User: A tyrosine on a helix stands out at the site this nanobody faces on a bacterial UPF0033 domain-containing protein. How does the binder meet it?

Target: MSQTDKPTLSLDLRGEHCPYNAIATLETLATMQPGERLEVVTDCSQSVHGIPEDTQRQGYKCLAVEQHGALFRFLIEVPLES

Starting nanobody: QVQLQESGGGLVQPGGSLRLSCAASGFTSPLFSLSWVRQAPGEGREWVSGIRWRIGSTDYADSVKGRFTIARDNVKNTLYLLMDSLKSDDTAVYYCAKTLAGLNERNLSYFDSWGQGTQVTVSS

Backbone model:
């Protein structure tokens, strides 16, 4: 992850099941300021589609979706201007 | 509105035990963590232990591992801290605090709700 991709906030959702992964992600994003970036870690394979879809529907930018073994990592940005 | 109320503090001898309680209410979602955070006289606040409410996973500060046990009662919405083998440097005001599930509870700036605290004093 480059210097420009560093998250402002990290959310560890290992052990959570869908849809709780997406709900917690959206709840956390709602507390963040424009331009800030949220890193999300899950261990549920359904989150690979669910988190990008749900966050993009709400206007957030999904900058990265990564898989590291059994873990999934997402980088999501709150847009600067709507 | 989230409300947290601690109880069970008191004066104990070194080596003694106490159980703290935190009555919790006003949550609209189970996606939170509750933690115990303490503040000794003249010191900053120190995270002690936390539990992810929905899944039940727990964590402890190294200073209390093996001596303290965090527990929950989902029916009564009550958080407990069972403190054994108490030492004088455990003397502090103990707070119950809440953050969103998955945030690092060791970063105290993430807590969005705090109780009023309960005093624990360990002295001979």
């Amino acid at each position: 992850m480059s210097q420009t991709d560093k998250p402002t906030l990290s959310l560890d959702l290992r052990g959570e099941h869908c849809p709780y992964n997406a709900i917690a992600t959206l709840e956390t994003l709602a507390t963040m300021q424009p331009g800030e970036r949220l890193e999300v870690v899950t261990d549920c394979s359904q989150s690979v589609h669910g988190i990008p879809e749900d966050t993009q529907r709400q206007g957030y930018k999904c900058l990265a979706v990564e898989q590291h073994g059994a873990l999934f990592r997402f980088l999501i940005e709150v847009p600067l201007e709507s | 509105q989230v409300q947290l109320q601690e109880s069970g503090g008191g004066l104990v001898q070194p080596g003694g035990s106490l159980r703290l309680s935190c009555a919790a209410s006003g949550f609209t979602s189970p996606l939170f963590s509750l933690s115990w955070v303490r503040q000794a006289p003249g010191e900053g606040r120190e995270w002690v232990s936390g539990i992810r409410w929905r899944i039940g996973s727990t964590d402890y500060a190294d200073s209390v591992k093996g001596r303290f046990t965090i527990a929950r009662d989902n029916v009564k919405n009550t958080l407990y801290l069972l403190m054994d083998s108490l030492k004088s440097d455990d003397t502090a005001v103990y707070y119950c605090a809440k953050t969103l599930a998955g945030l690092n509870e060791r970063n105290l700036s993430y807590f969005d709700s705090w109780g009023q605290g309960t005093q624990v004093t360990v002295s001979s």

Reply: Every structure and binding effect here comes from computational prediction, with nothing measured. Numbering is sequential along each chain, not an antibody scheme.

That tyrosine is target Tyr20, and binder Leu31 in CDR1 rests against it. From CDR2, Arg54 also touches it and joins Arg52 in salt bridges to target Glu16. CDR3 lies along the target strand from Leu9 to Asp12.

User: What happens with the swaps L31K, I55V and L103I?

Reply: Computed binding goes down sharply. In the parent sequence, meaning the best design so far, Leu31 contacts target Tyr20, Ile23 and Ala24, Ile55 covers target Gly15, and Leu103 meets target Leu9 and Leu11. The variant has no reliable placement. A charge on that hydrophobic helix face may be costly, but the three effects cannot be separated.

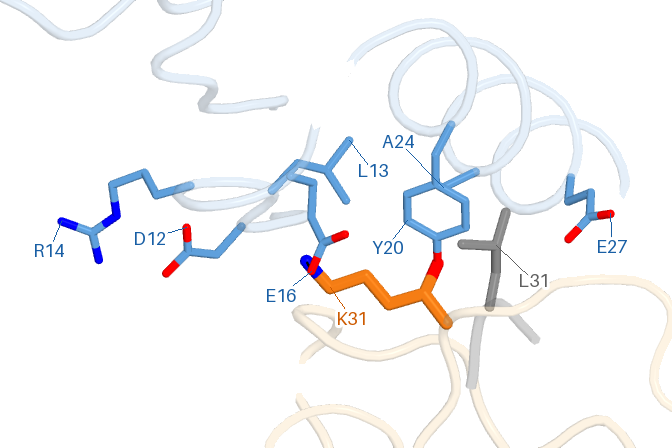
L31K near target Tyr20, Ala24 and Glu27, with the old side chain gray, the new one orange and target residues blue. The close-ups each come from a single predicted structure, whose polar contacts are dashed; some don't hold up in repeat predictions, and the text doesn't count them.

User: And Y110S alone?

Reply: It is predicted to bind far worse. Binder Tyr110 in CDR3 leans on target Leu9, and with serine no dependable complex emerges. Serine is probably too small and polar to cover the leucine.

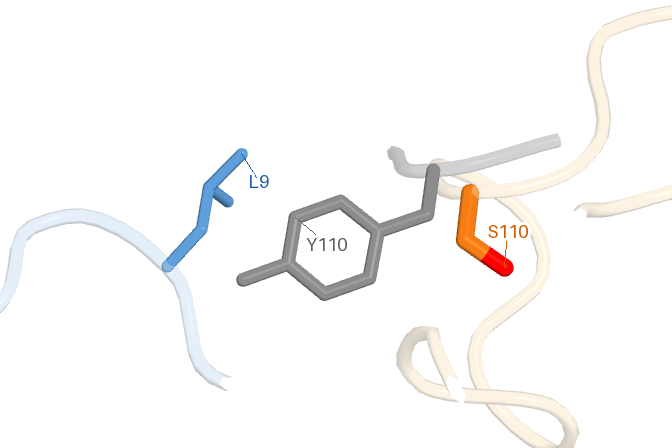
Y110S beside target Leu9.

User: What about R54H with G102I?

Reply: The pair is predicted to destabilize the complex greatly, leaving its geometry uncertain. Histidine is shorter than arginine and mostly neutral, so it likely loses the salt bridge to target Glu16. Binder Gly102 makes a backbone-to-backbone hydrogen bond with target Asp12, a close approach that isoleucine could obstruct. Either swap may be responsible.

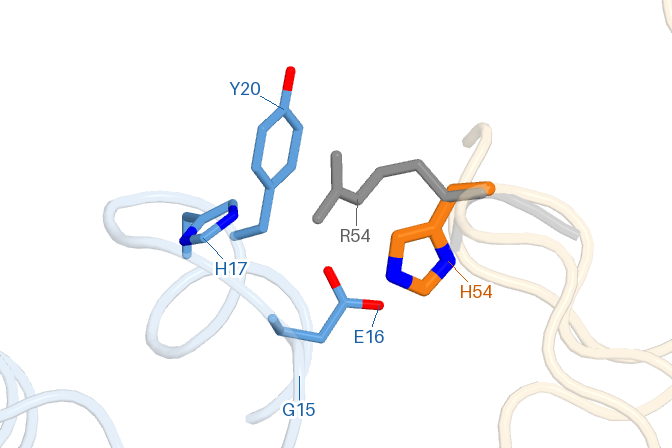
R54H laid onto the parent's pose, near target Glu16, His17 and Tyr20.

User: How do L31Y, R54Y and G102D fare?

Reply: Computed binding drops steeply, and the new contacts cannot be trusted. Binder Tyr31 may crowd the helix, Tyr54 has no positive charge for target Glu16, and Asp102 would bring an acid near target Asp12. All three explanations are inferences from the parent's contacts.

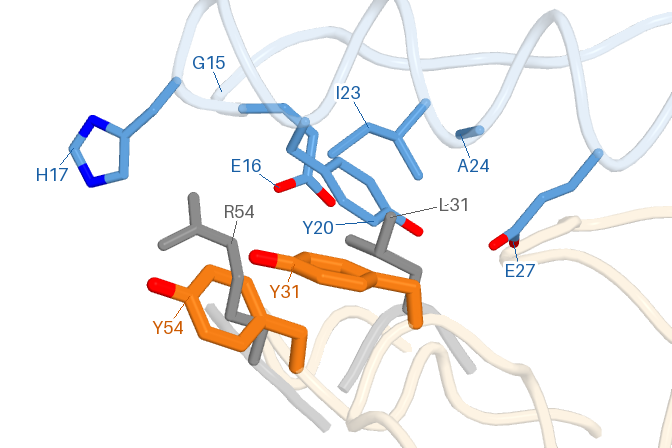
L31Y and R54Y near target Glu16, Tyr20, Ile23 and Ala24.

User: What does P30N do?

Reply: It is predicted to bind better, and this variant becomes the parent sequence. Neither proline nor asparagine at this CDR1 position keeps a steady hold on the target, so contacts do not explain the gain. Removing proline might let the loop settle differently around binder Leu31.

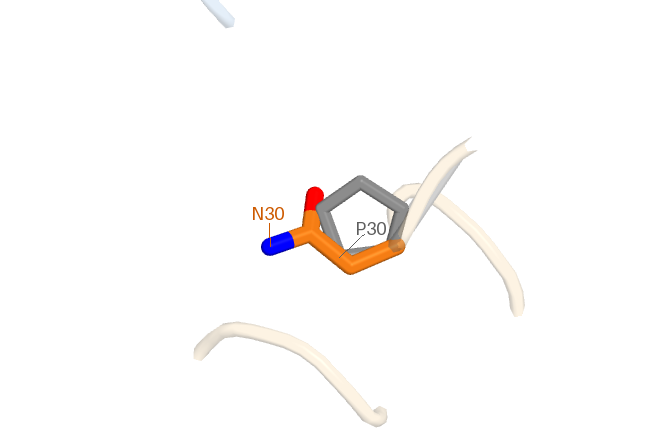
P30N, with no target residue close enough to draw.

User: How about Y110T?

Reply: Computed binding goes down by a wide margin, with no well-defined pose. Threonine has one more methyl group than serine, but apparently neither replaces an aromatic ring against target Leu9.

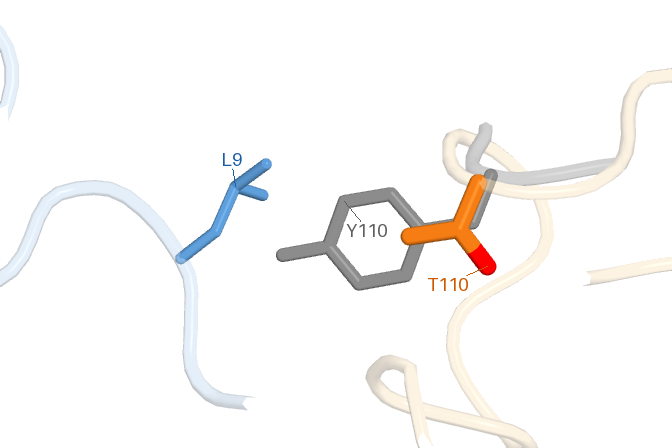
Y110T next to target Leu9.

User: What comes of I55T, S57R and L100R together?

Reply: They are predicted to stabilize the complex, and all three carry forward. The contacts do not show why. Binder Thr55 only grazes target Gly15 and Glu16, where isoleucine sat against the glycine. Binder Arg100 skims target Glu27, Thr28 and Thr31, where leucine pressed on the first two. Binder Arg57, replacing a serine with no lasting contact, lies near the similarly charged target Arg14, and binder Arg52 loses its salt bridge. One helpful swap could be masking costs from the others.

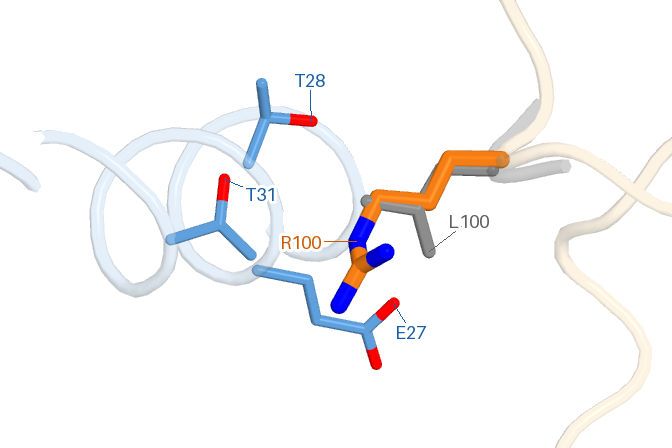
L100R near target Glu27, Thr28 and Thr31.

User: What about L31I, S33A and T55S?

Reply: This variant is predicted to bind much worse and cannot be placed with confidence. Isoleucine branches closer to the backbone than leucine and may fit poorly against target Tyr20, Ile23 and Ala24. However, binder Ser33 could support the loop despite having no steady target contact, and Ser55 trims an already marginal one, so the cause stays open.

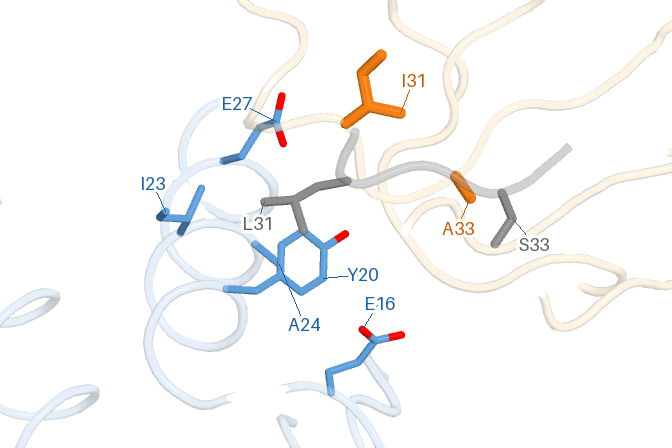
L31I and S33A, with target Glu16, Tyr20, Ile23 and Ala24.

User: And R54I, T55Y and R100N?

Reply: A large fall in computed binding follows, and the bound arrangement is unresolved. In the parent sequence, Thr55 and Arg100 touch the target only lightly, while Arg54 engages both target Glu16 and Tyr20. Isoleucine cannot form that salt bridge, making R54I a plausible but unproven cause.

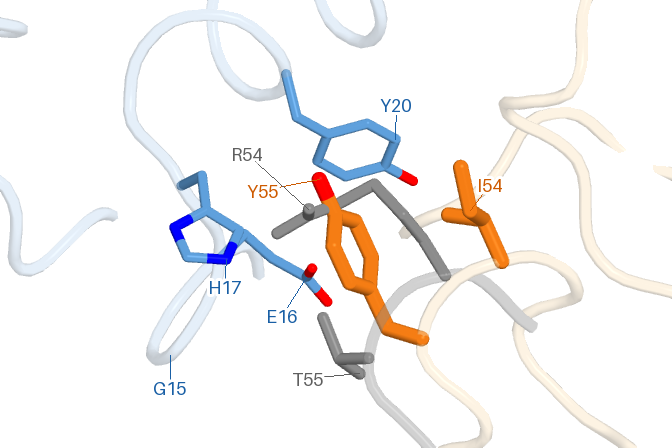
T55Y and R54I near target Gly15, Glu16 and Tyr20.

User: What happens with T55I and R100L?

Reply: Computed binding goes up, giving a new parent sequence. Binder Ile55 again covers target Gly15, and Leu100 rests on target Thr28, suggesting that these spots suit nonpolar side chains. Binder Arg52 regains its salt bridge to target Glu16. Binder Arg57 is no longer close to the charge of target Arg14 and hydrogen-bonds to its backbone.

This variant differs from the P30N parent only by S57R, so the net predicted gain since then belongs to that swap, possibly through the added hydrogen bond.

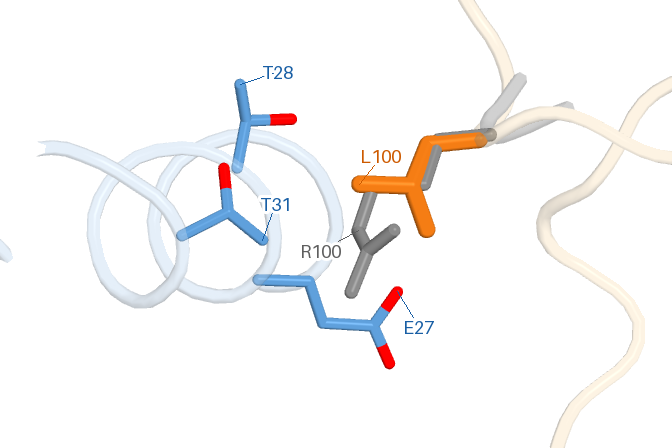
R100L beside target Glu27, Thr28 and Thr31.

User: How do R57K and G102D compare?

Reply: Together they are predicted to destabilize the complex severely, and no credible pose remains. Lysine keeps the charge but may not reproduce arginine's hydrogen bond to the backbone of target Arg14. Aspartate may crowd or repel target Asp12, which binder Gly102 approaches closely.

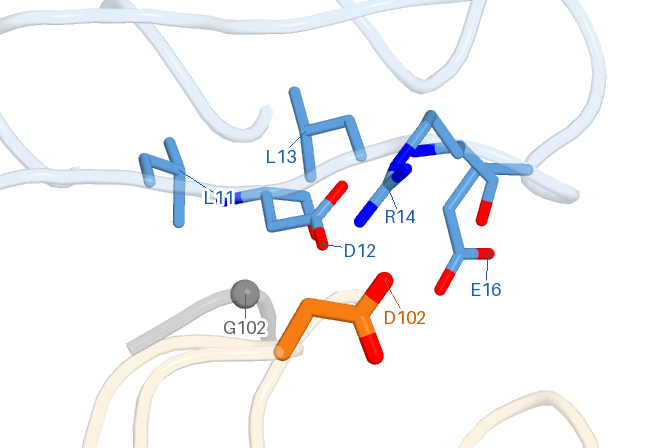
G102D near target Leu11, Asp12 and Arg14.

User: What of S29G, L31F and R54Y?

Reply: Predicted binding is far weaker, with the nanobody's position unclear. Binder Ser29 merely brushes target Glu27, though glycine could loosen the loop. Phenylalanine may be too bulky for leucine's place on the helix, and tyrosine again removes a charge partner for target Glu16.

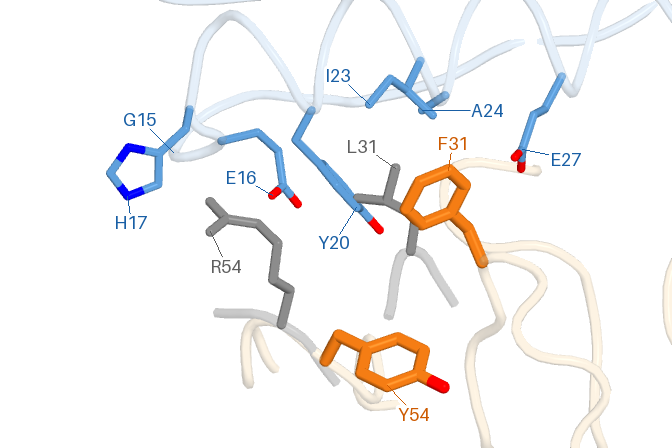
L31F and R54Y near target Glu16, Tyr20 and Ile23.

User: And I55S with L100R?

Reply: Computed binding goes down a long way. Binder Ser55 makes only glancing contact with target Gly15 and Glu16, giving up isoleucine's packing. Binder Arg100 does lie against target Glu27 and Thr28, and Arg52 gains a hydrogen bond to the backbone of target Arg14, but binder Arg57 again nears that residue's positive charge. The earlier parent with Thr55 and Arg100 differs only at position 55 and trails by less, which suggests that shrinking this side chain to serine is costly.

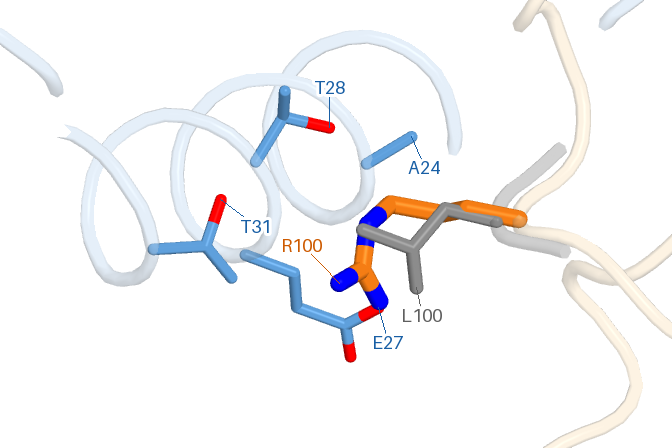
L100R with target Ala24, Glu27, Thr28 and Thr31.

User: What does T99S change?

Reply: Computed binding stays about level, and the parent sequence keeps threonine. Neither residue at this CDR3 position consistently reaches the target, which may be why losing a methyl group matters little.

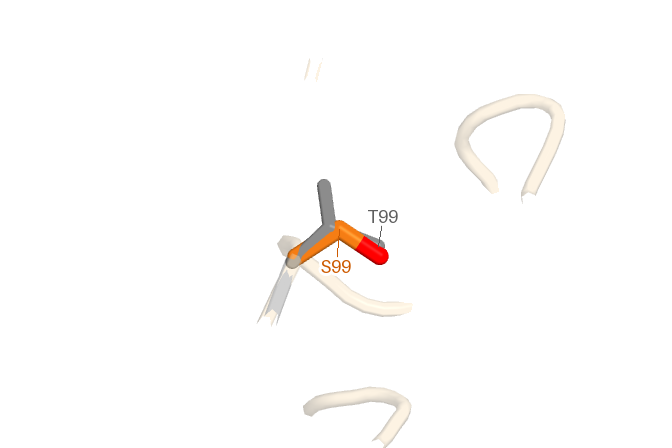
T99S, with no target residue within drawing range.

User: What about G102N alone?

Reply: It is predicted to bind far worse, with no trustworthy pose. Here the loss traces to binder position 102 alone. Glycine's tiny size or backbone freedom probably permits the hydrogen bond to target Asp12, a reading that also fits the variants carrying isoleucine or aspartate there.

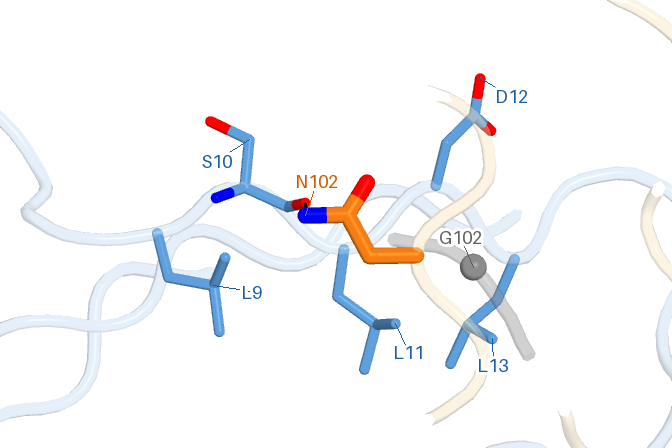
G102N beside target Ser10, Leu11 and Asp12.

User: And E105W?

Reply: The predicted stability of the complex is essentially unchanged, and the swap is not kept. Neither glutamate nor tryptophan holds a target contact from this CDR3 position. Elsewhere, binder Leu31 loses touch with target Ala24 and binder Arg57 nears the charge of target Arg14, without evident net cost.

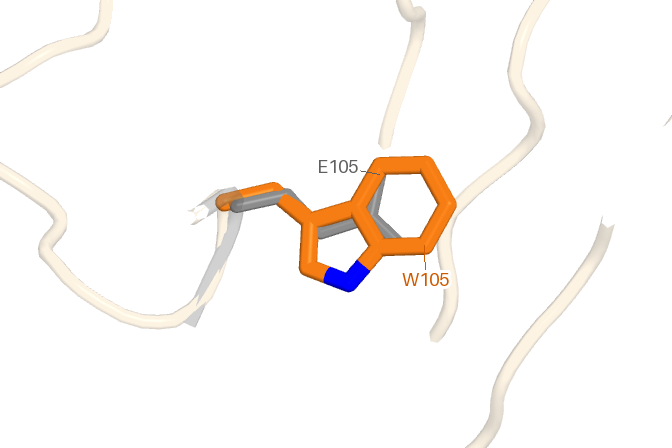
E105W, with no target residue near enough to show.

User: Which design comes out best overall?

Reply: The starting nanobody with P30N and S57R: QVQLQESGGGLVQPGGSLRLSCAASGFTSNLFSLSWVRQAPGEGREWVSGIRWRIGRTDYADSVKGRFTIARDNVKNTLYLLMDSLKSDDTAVYYCAKTLAGLNERNLSYFDSWGQGTQVTVSS

It is predicted to bind far better than the start, though confidence in its modelled interface is only moderate.

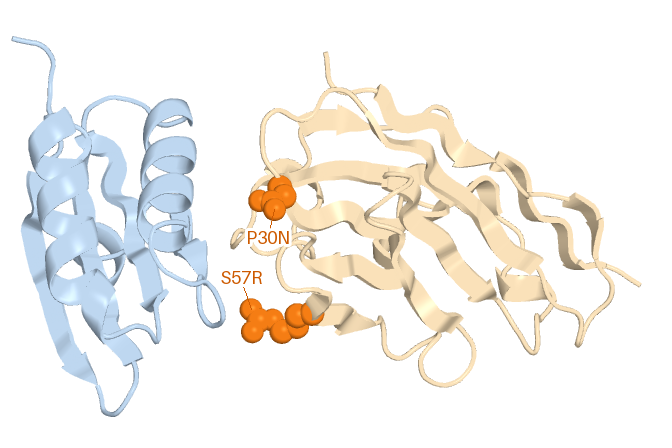
The whole final complex, with the target pale blue, the binder pale orange and the P30N and S57R side chains as orange spheres.

User: What does this target want from a binder?

Reply: The predictions favor hydrophobic cover over the target's helix and strand. Binder Leu31 sits on target Tyr20, Ile23 and Ala24, Leu100 on target Thr28, Leu103 on target Leu9 and Leu11, and aromatic Tyr110 on target Leu9. Around the connecting loop, they favor binder Arg52 and Arg54 for target Glu16, Ile55 over target Gly15, and Arg57 reaching the backbone of target Arg14. They also favor binder Gly102 against target Asp12, and asparagine over proline at binder position 30.

The clearest things to avoid in the binder are small polar residues at 110 and a larger residue at 102. Replacing Leu31 or Arg54 always accompanies large predicted losses, though only in combined swaps, and serine at 55 also looks unfavorable.